Antibody replacements against a Bacillus oxidoreductase domain

The target is a Bacillus protein containing a molybdenum cofactor oxidoreductase dimerisation domain. Its site consists mainly of strands and neighbouring loops, mixing charged and hydrophobic side chains.

Target sequence: MWAVSPNSMIVHPQNGQLIKHEVLDIFGWTWAENPIVSVEVSTDGGENWKEAIVEARKNVEWQKFSFRWLPKSAGEYLIIVRAFDSLGNCQPLTSRRNQVSRAMIFVQNSLDEKNLHPNID

Starting antibody Fv: VH: EVQLVQSGAEVKKPGESLKISCKGSGYTFTDSFIGWVRQMPGKGLEWMGDIVPDTSLTYYSEKFKVQVTISADKSISTAYLQWSSLKASDTAMYYCARRPEQNPLLFEYWGQGTLVTVSS VL: DIVMTQTPLSLSVTPGQPASISCRSSQSLANFIDINYLHWYLQKPGQSPQLLIYEASNRFEGVPDRFSGSGSGTDFTLKISRVEAEDVGVYYCMQSYKYPDTFGQGTKVEIK

Here is the predicted structure of the unmutated complex.
Amino acid sequence: MWAVSPNSMIVHPQNGQLIKHEVLDIFGWTWAENPIVSVEVSTDGGENWKEAIVEARKNVEWQKFSFRWLPKSAGEYLIIVRAFDSLGNCQPLTSRRNQVSRAMIFVQNSLDEKNLHPNID
Amino acid sequence: EVQLVQSGAEVKKPGESLKISCKGSGYTFTDSFIGWVRQMPGKGLEWMGDIVPDTSLTYYSEKFKVQVTISADKSISTAYLQWSSLKASDTAMYYCARRPEQNPLLFEYWGQGTLVTVSS
Amino acid sequence: DIVMTQTPLSLSVTPGQPASISCRSSQSLANFIDINYLHWYLQKPGQSPQLLIYEASNRFEGVPDRFSGSGSGTDFTLKISRVEAEDVGVYYCMQSYKYPDTFGQGTKVEIK
Repeated sequence: MWAVSPNSMIVHPQNGQLIKHEVLDIFGWTWAENPIVSVEVSTDGGENWKEAIVEARKNVEWQKFSFRWLPKSAGEYLIIVRAFDSLGNCQPLTSRRNQVSRAMIFVQNSLDEKNLHPNID
Repeated sequence: EVQLVQSGAEVKKPGESLKISCKGSGYTFTDSFIGWVRQMPGKGLEWMGDIVPDTSLTYYSEKFKVQVTISADKSISTAYLQWSSLKASDTAMYYCARRPEQNPLLFEYWGQGTLVTVSS
Repeated sequence: DIVMTQTPLSLSVTPGQPASISCRSSQSLANFIDINYLHWYLQKPGQSPQLLIYEASNRFEGVPDRFSGSGSGTDFTLKISRVEAEDVGVYYCMQSYKYPDTFGQGTKVEIK
């Protein structure tokens, strides 16, 4: 018995993207020979993981996922996505063709805009 | 049970300052966001902004970002809405509402409201 | 900003009869996986708003099953299968697809 291992791809946000004060929809694709049944997202470089919403398997099509997130602080974030199939197989964190999908982003808050001093000069 | 208890009604004059409060209980205050919503007399609802109590990161509506300051004191599970100089047009009901961390887009639990009346 | 338009703005209903409220958005509220960030609130007389329906069609905890939501993209509907006296108030749709969150004008539901 043979199966294609779980994979994922982040469509949004893109690596290096500057994110202004907004709700961020982290979304993209997952695929495997067996149905993907769980997708997890980390916003802290893999220390903590939260469940994303993943489409139910339709035939043999790739499955979309979405994770809606409002950042708790400004700064840099390493976004990581990993998929799990129905047999319990999971994307590895490193060093494989099907390793987790990553994007590094910068989050800016509205207070940075409000705190500008336009009359300083 | 999740509760948000707001400070009492205020009657103020134009030019005065004001700080109203919203105290959360029945949940871990830093595990969710607090949003503020204005309702002018006889009018609909308007989102003013959200605060992340854990970090004090604040998301303002453009309409309100220069008119009010949103803040929080997580040590006492309380969020605040503040004006430095009230106008008669600030007369309204002000609600706070809890927004869940995983669904920060919902106003799932609301405070009772604080009526602010600004008149000469 | 996303504009939310409710119709009708006022509705007078005989007790036990159905009611239907429409909400339209100026742009699609569906995300990449077709989740619609459209929510319904009820503000009963003298009370705070309360959540009824989230993400177009899901009833919030404790909401009676006579309330149902439907629709997608830009067109959404709230239905009350049999209006009761306790359902009187102003119904608001709201989008949380992107900041600023915006509400419809409200639909006042009364018993005649």

All structures and binding outcomes here are computational estimates, and none has been measured. Numbering is sequential along each chain. Antibody residues are marked heavy-chain or light-chain, and unmarked residues are the target's. Each mutant is built on and compared with the parent sequence, the best design so far.

1. Q: What happens to binding with heavy-chain T55I and P104L? A: Predicted binding decreases sharply. Heavy-chain Thr55 hydrogen-bonds to the Lys72 backbone, and heavy-chain Pro104 rests against Leu70. Isoleucine lacks threonine's hydroxyl, a possible cause, but the mutant has no reliable modelled complex to check. The parent sequence stays.

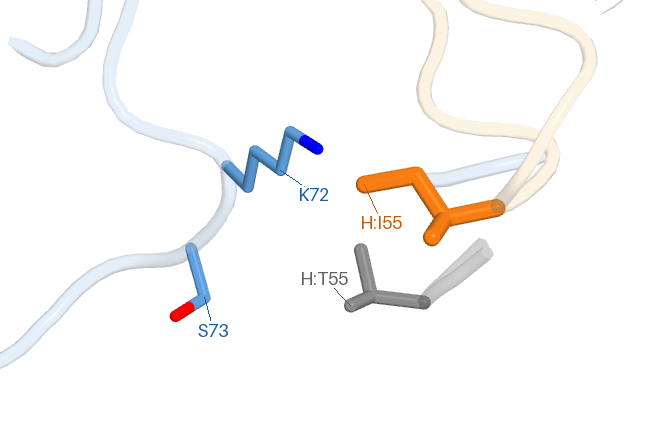
Heavy-chain T55I near Lys72 and Ser73, with the old side chain gray, the new orange and target residues blue. Throughout, dashed lines are the polar contacts of just the one model drawn; some don't hold up in repeat predictions, and the text doesn't count them.

2. Q: Are heavy-chain F33Y and light-chain Y97W likely to reinforce the interaction? A: No, they are predicted to undermine it. The new tyrosine keeps the Leu70 contact and adds hydrogen bonds to the Leu70 and Pro71 backbones. The tryptophan retains a backbone bond to Arg68 and also leans on it. These gains leave the decline unexplained, and neither replacement is kept.

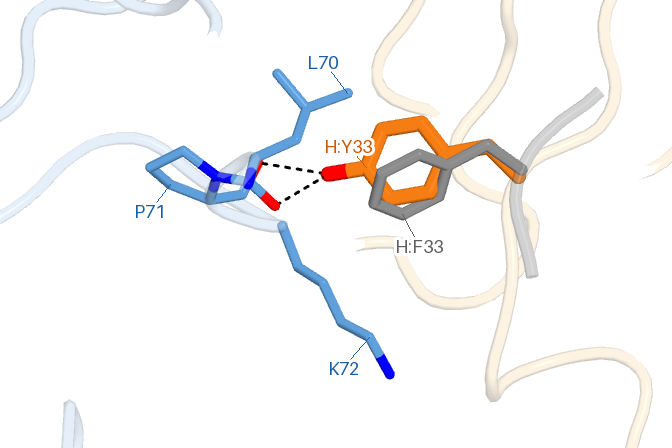
Heavy-chain F33Y beside Leu70, Pro71 and Lys72.

3. Q: How would binding shift with heavy-chain P104L and light-chain S96D? A: It is predicted to stay about the same. The aspartate keeps serine's backbone bond to Arg68 and adds a salt bridge. However, heavy-chain position 104 loses Leu70, and heavy-chain Leu105 loses Arg68. Gain and loss may cancel, and the parent sequence stands.

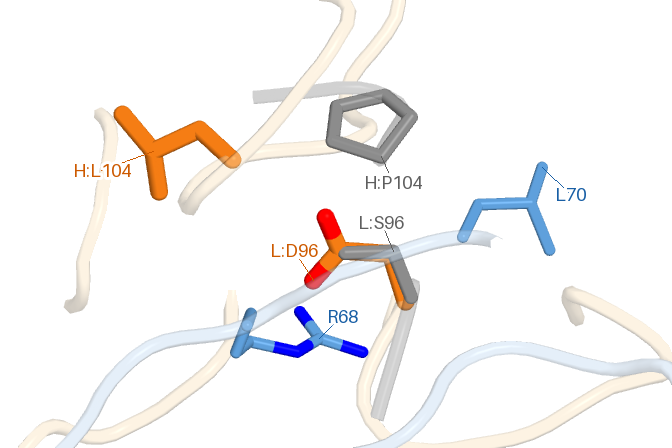
Light-chain S96D and heavy-chain P104L with Arg68 and Leu70.

4. Q: With heavy-chain Y59L and light-chain Y37R, does binding go down? A: Yes, predicted binding drops steeply. Heavy-chain Tyr59 touches His21 and Leu70 and bonds to the Pro71 backbone, while light-chain Tyr37 lies against Arg68. Leucine lacks the hydroxyl and arginine might repel Arg68, though the mutant cannot be placed with confidence. Both are discarded.

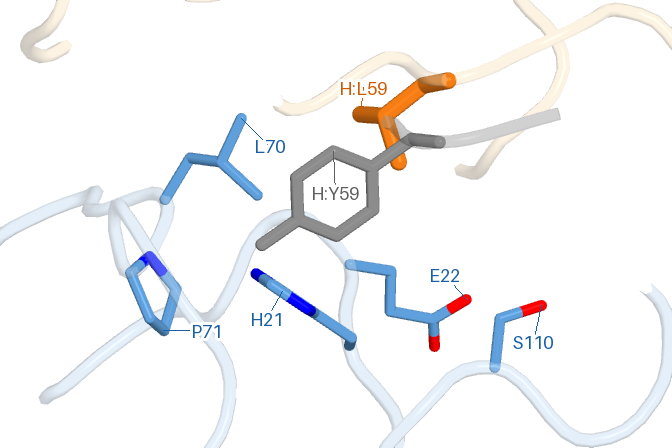
Heavy-chain Y59L near His21, Leu70 and Pro71.

5. Q: Is heavy-chain L105Y with light-chain N31L an upgrade or a downgrade? A: A large predicted downgrade. Heavy-chain Leu105 sits against Val23 and Arg68, and light-chain Asn31 hydrogen-bonds to Asp25 and Ser66. No dependable structure emerges, so crowding by tyrosine and loss of asparagine's bonds are only possibilities. Neither is kept.

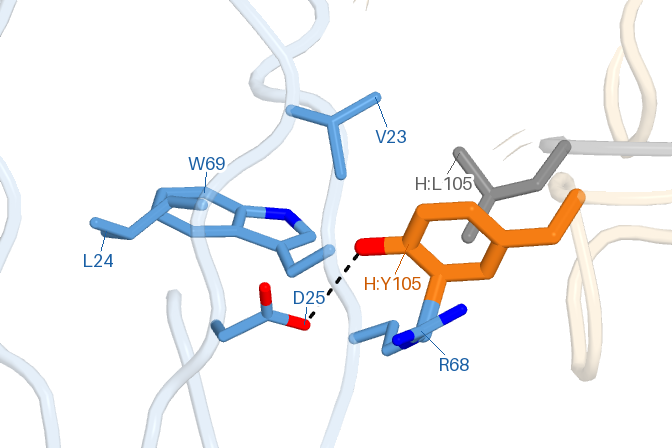
Heavy-chain L105Y near Val23 and Arg68.

6. Q: Would heavy-chain S56Y and L57I tighten or loosen the grip? A: Loosen it, by prediction. The tyrosine only grazes Asn119, where serine has no steady partner. The isoleucine trades leucine's packing against Lys72 for faint contact with His21 and Lys72, and heavy-chain Leu105 loses Arg68. Thinner packing may be responsible, and the parent sequence stays.

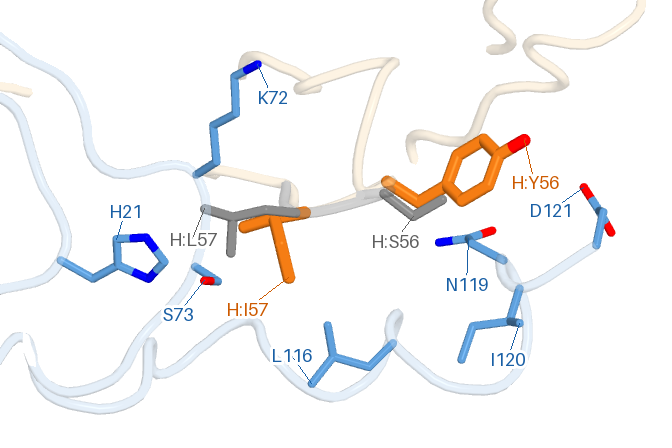
Heavy-chain S56Y and L57I with His21, Lys72 and Asn119.

7. Q: What do light-chain Y97N and Y99V do to binding? A: Predicted binding decreases. The backbone bond from light-chain position 97 to Arg68 fades to a slight touch. Valine merely brushes His21 and Glu22, whereas tyrosine covers Glu22 and Leu70, so it may be too short. Both are dropped.

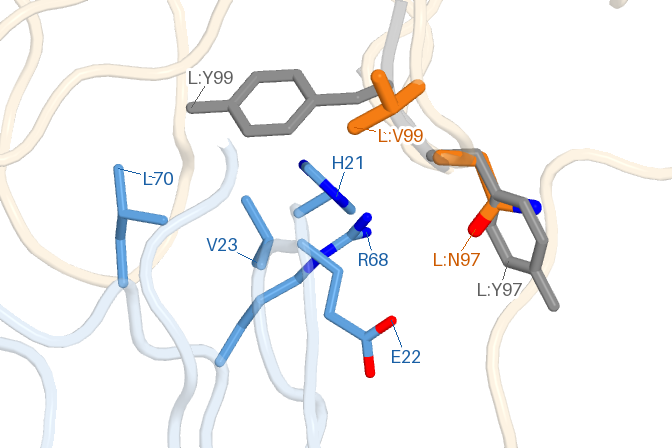
Light-chain Y97N and Y99V with His21, Glu22, Arg68 and Leu70.

8. Q: Is the interaction likely to be reinforced by heavy-chain D50M and Y59W? A: No, the computed interaction is greatly undermined. Methionine reaches Leu70, which aspartate does not. Tryptophan still touches His21 and Leu70, but bonds to the backbone of His21 instead of Pro71. Heavy-chain Leu57 loses Lys72 and light-chain Tyr99 loses Leu70, suggesting that added bulk disturbs the neighbours. Neither is retained.

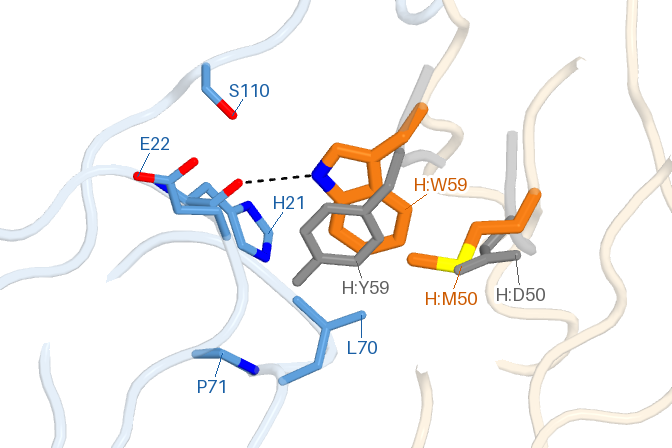
Heavy-chain D50M and Y59W near His21, Leu70 and Pro71.

9. Q: How would binding shift with light-chain Y37L and Y99R? A: It is expected to weaken greatly. The first tyrosine lies against Arg68, the second against Glu22 and Leu70. Losing both rings may strip away packing, but the mutant's placement is too uncertain to tell. The parent sequence remains.

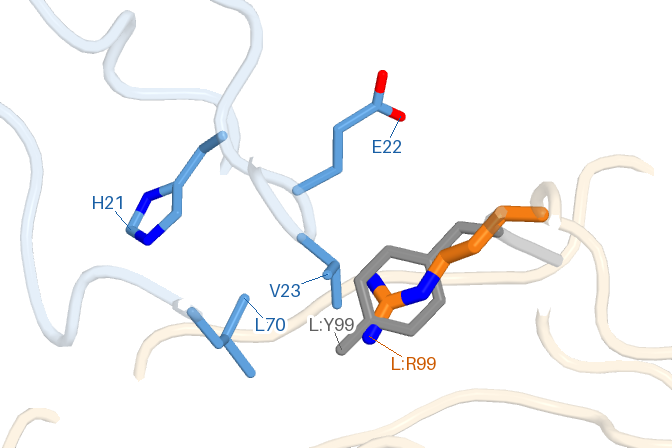
Light-chain Y99R near Glu22 and Leu70.

10. Q: With light-chain Y37W and Y99L, does binding go down? A: No, predicted binding goes up. Tryptophan keeps the Arg68 contact, and its broader ring may suit arginine's flat, charged end. Leucine gives up Leu70 but stays against Glu22, adding a backbone hydrogen bond there. Heavy-chain Leu105 gains Leu70, and the heavy-chain Thr30 backbone bonds to Lys72. Neither replacement can be credited alone, and both enter the parent sequence.

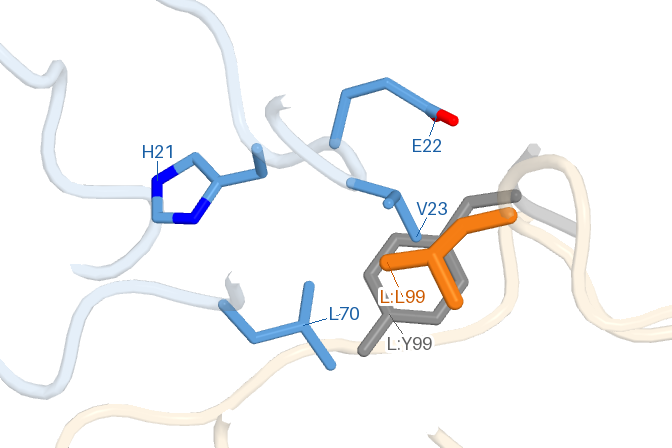
Light-chain Y99L near Glu22 and Leu70.

11. Q: Are light-chain F32Y and S96E an upgrade or a downgrade? A: A severe downgrade in predicted binding. Light-chain Phe32 nestles among Phe27, Gly28, Trp29 and Lys64, and the light-chain Ser96 backbone bonds to Arg68. An added hydroxyl or a longer acidic side chain may fit poorly, but no trustworthy structure shows which. Both are set aside.

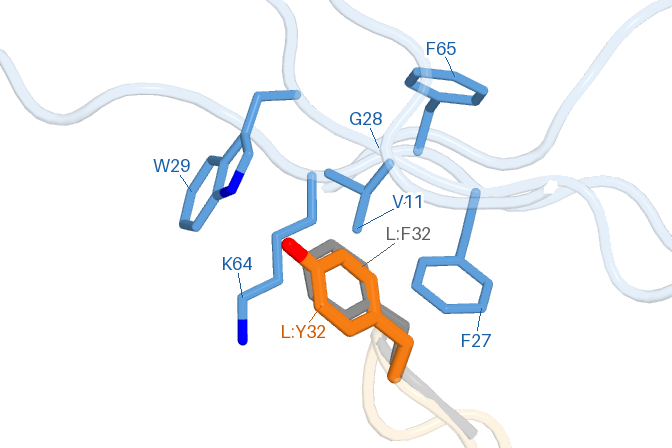
Light-chain F32Y among Phe27, Gly28, Trp29 and Lys64.

12. Q: Would heavy-chain L57I and light-chain S96N tighten or loosen the grip? A: The modelled grip loosens greatly. Heavy-chain Leu57 now spans His21, Lys72 and Ser73 in the parent sequence, while isoleucine scarcely reaches Lys72. Asparagine preserves the backbone bond to Arg68, but other packing on Lys72 and Leu70 is lost. As in mutant 6, branching near the backbone may fit badly, though neither mutant isolates it. The pair is dropped.

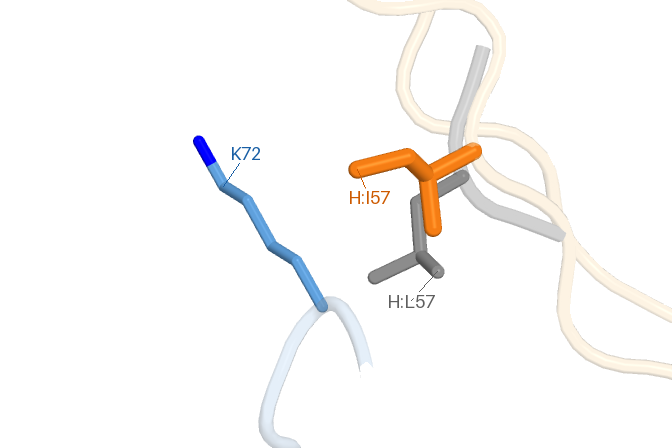
Heavy-chain L57I beside Lys72, with the old binder laid onto the new pose.

13. Q: What happens to binding with light-chain F32R and I35L? A: Computed binding decreases sharply. The phenylalanine lies against aromatic Phe27 and Trp29, and the isoleucine against Ile53. Arginine may be a poor substitute on that largely nonpolar patch, although the new contacts cannot be reliably modelled. The parent sequence stays.

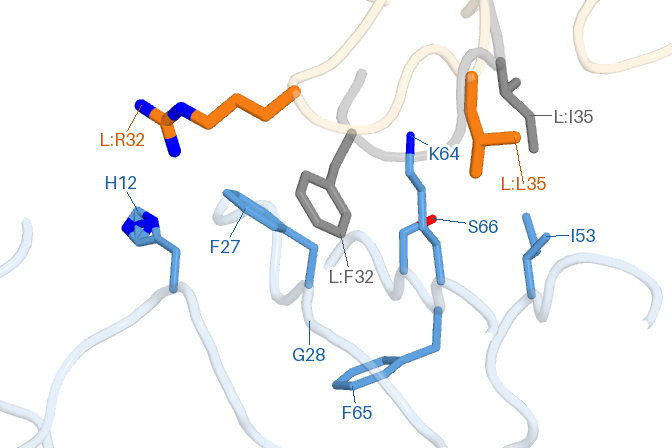
Light-chain F32R and I35L with Phe27, Ile53 and Lys64.

14. Q: Are heavy-chain N103E and L105V likely to reinforce the interaction? A: No, they are predicted to undermine it badly. In the parent sequence, heavy-chain Asn103 touches Arg68 and hydrogen-bonds to its backbone, whereas glutamate finds no steady partner. The shorter valine keeps Arg68 but loses Val23 and Leu70, and heavy-chain Glu101 loses its backbone bond to Leu70. These losses plausibly add up, and neither replacement is kept.

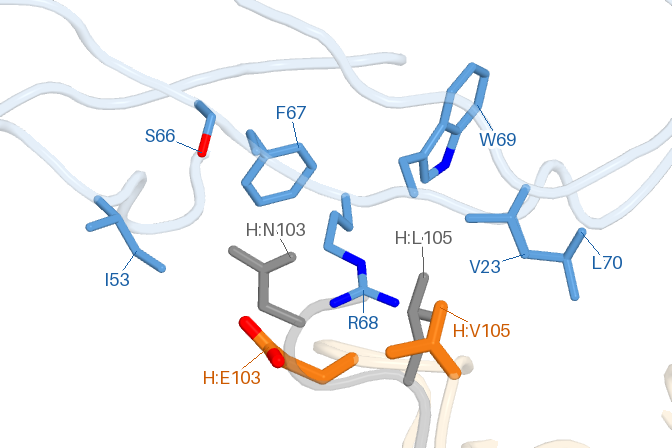
Heavy-chain N103E and L105V with Val23, Arg68 and Leu70.

15. Q: How would binding shift with heavy-chain Q102L and light-chain I33F? A: It is predicted to weaken greatly. The glutamine bonds to Lys50 and touches Phe67, while the isoleucine fits against Ile53 and Lys64 through Ser66. Leucine cannot make that side-chain bond and phenylalanine may be too bulky, but no reliable complex confirms either cause. Both are discarded.

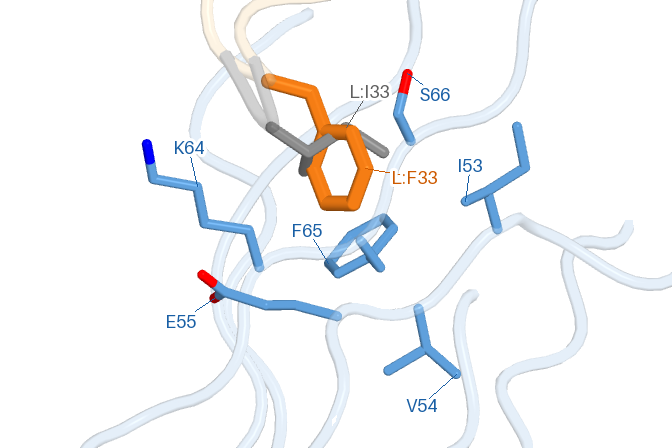
Light-chain I33F near Ile53, Lys64, Phe65 and Ser66.

16. Q: With heavy-chain L57F and light-chain I33L, does binding go down? A: No, modelled binding goes up. Phenylalanine keeps His21, Lys72 and Ser73 and extends to Ala74. The new leucine keeps Ile53 and Lys64 through Ser66 and adds Glu55. Broader packing at either position may explain the gain, and both are carried forward.

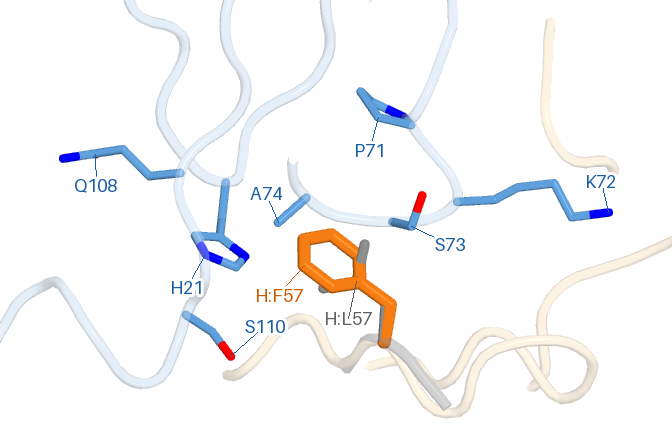
Heavy-chain L57F with His21, Lys72, Ser73 and Ala74.

Mutant 16 is the best design overall and is predicted to bind better than the start. It carries heavy-chain L57F and light-chain I33L, Y37W and Y99L.

Final sequence: VH: EVQLVQSGAEVKKPGESLKISCKGSGYTFTDSFIGWVRQMPGKGLEWMGDIVPDTSFTYYSEKFKVQVTISADKSISTAYLQWSSLKASDTAMYYCARRPEQNPLLFEYWGQGTLVTVSS VL: DIVMTQTPLSLSVTPGQPASISCRSSQSLANFLDINWLHWYLQKPGQSPQLLIYEASNRFEGVPDRFSGSGSGTDFTLKISRVEAEDVGVYYCMQSYKLPDTFGQGTKVEIK

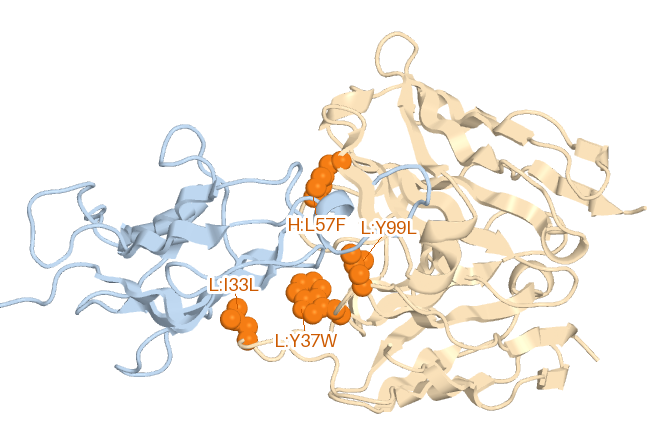
The final complex, with the target pale blue, the antibody pale orange and replaced side chains as orange spheres.

Along the target's Leu70 to Ala74 loop, the predictions favor aromatic heavy-chain Phe33, Phe57 and Tyr59, a hydrogen-bonding heavy-chain Thr55, and acidic heavy-chain Glu101 pairing with Lys50 and Lys72. Around Arg68, they favor a broad ring at light-chain 37, an amide at heavy-chain 103, leucine at heavy-chain 105, and backbone bonds from light-chain 96 and 97, with light-chain Leu99 nearby on Glu22. Across the strands, they favor polar light-chain Asn31 at Asp25 and Ser66, light-chain Phe32 on the aromatic patch, and aliphatic light-chain Leu33 and Ile35 against Ile53.

The predictions disfavor isoleucine at heavy-chain 57, valine at heavy-chain 105 or light-chain 99, replacing heavy-chain Tyr59 or light-chain Phe32, and exchanging the small hydrogen-bonding side chains for hydrophobic ones. Extra hydrogen bonds or a salt bridge do not guarantee a predicted gain. Because every mutant combines two replacements, each single-position preference remains an inference.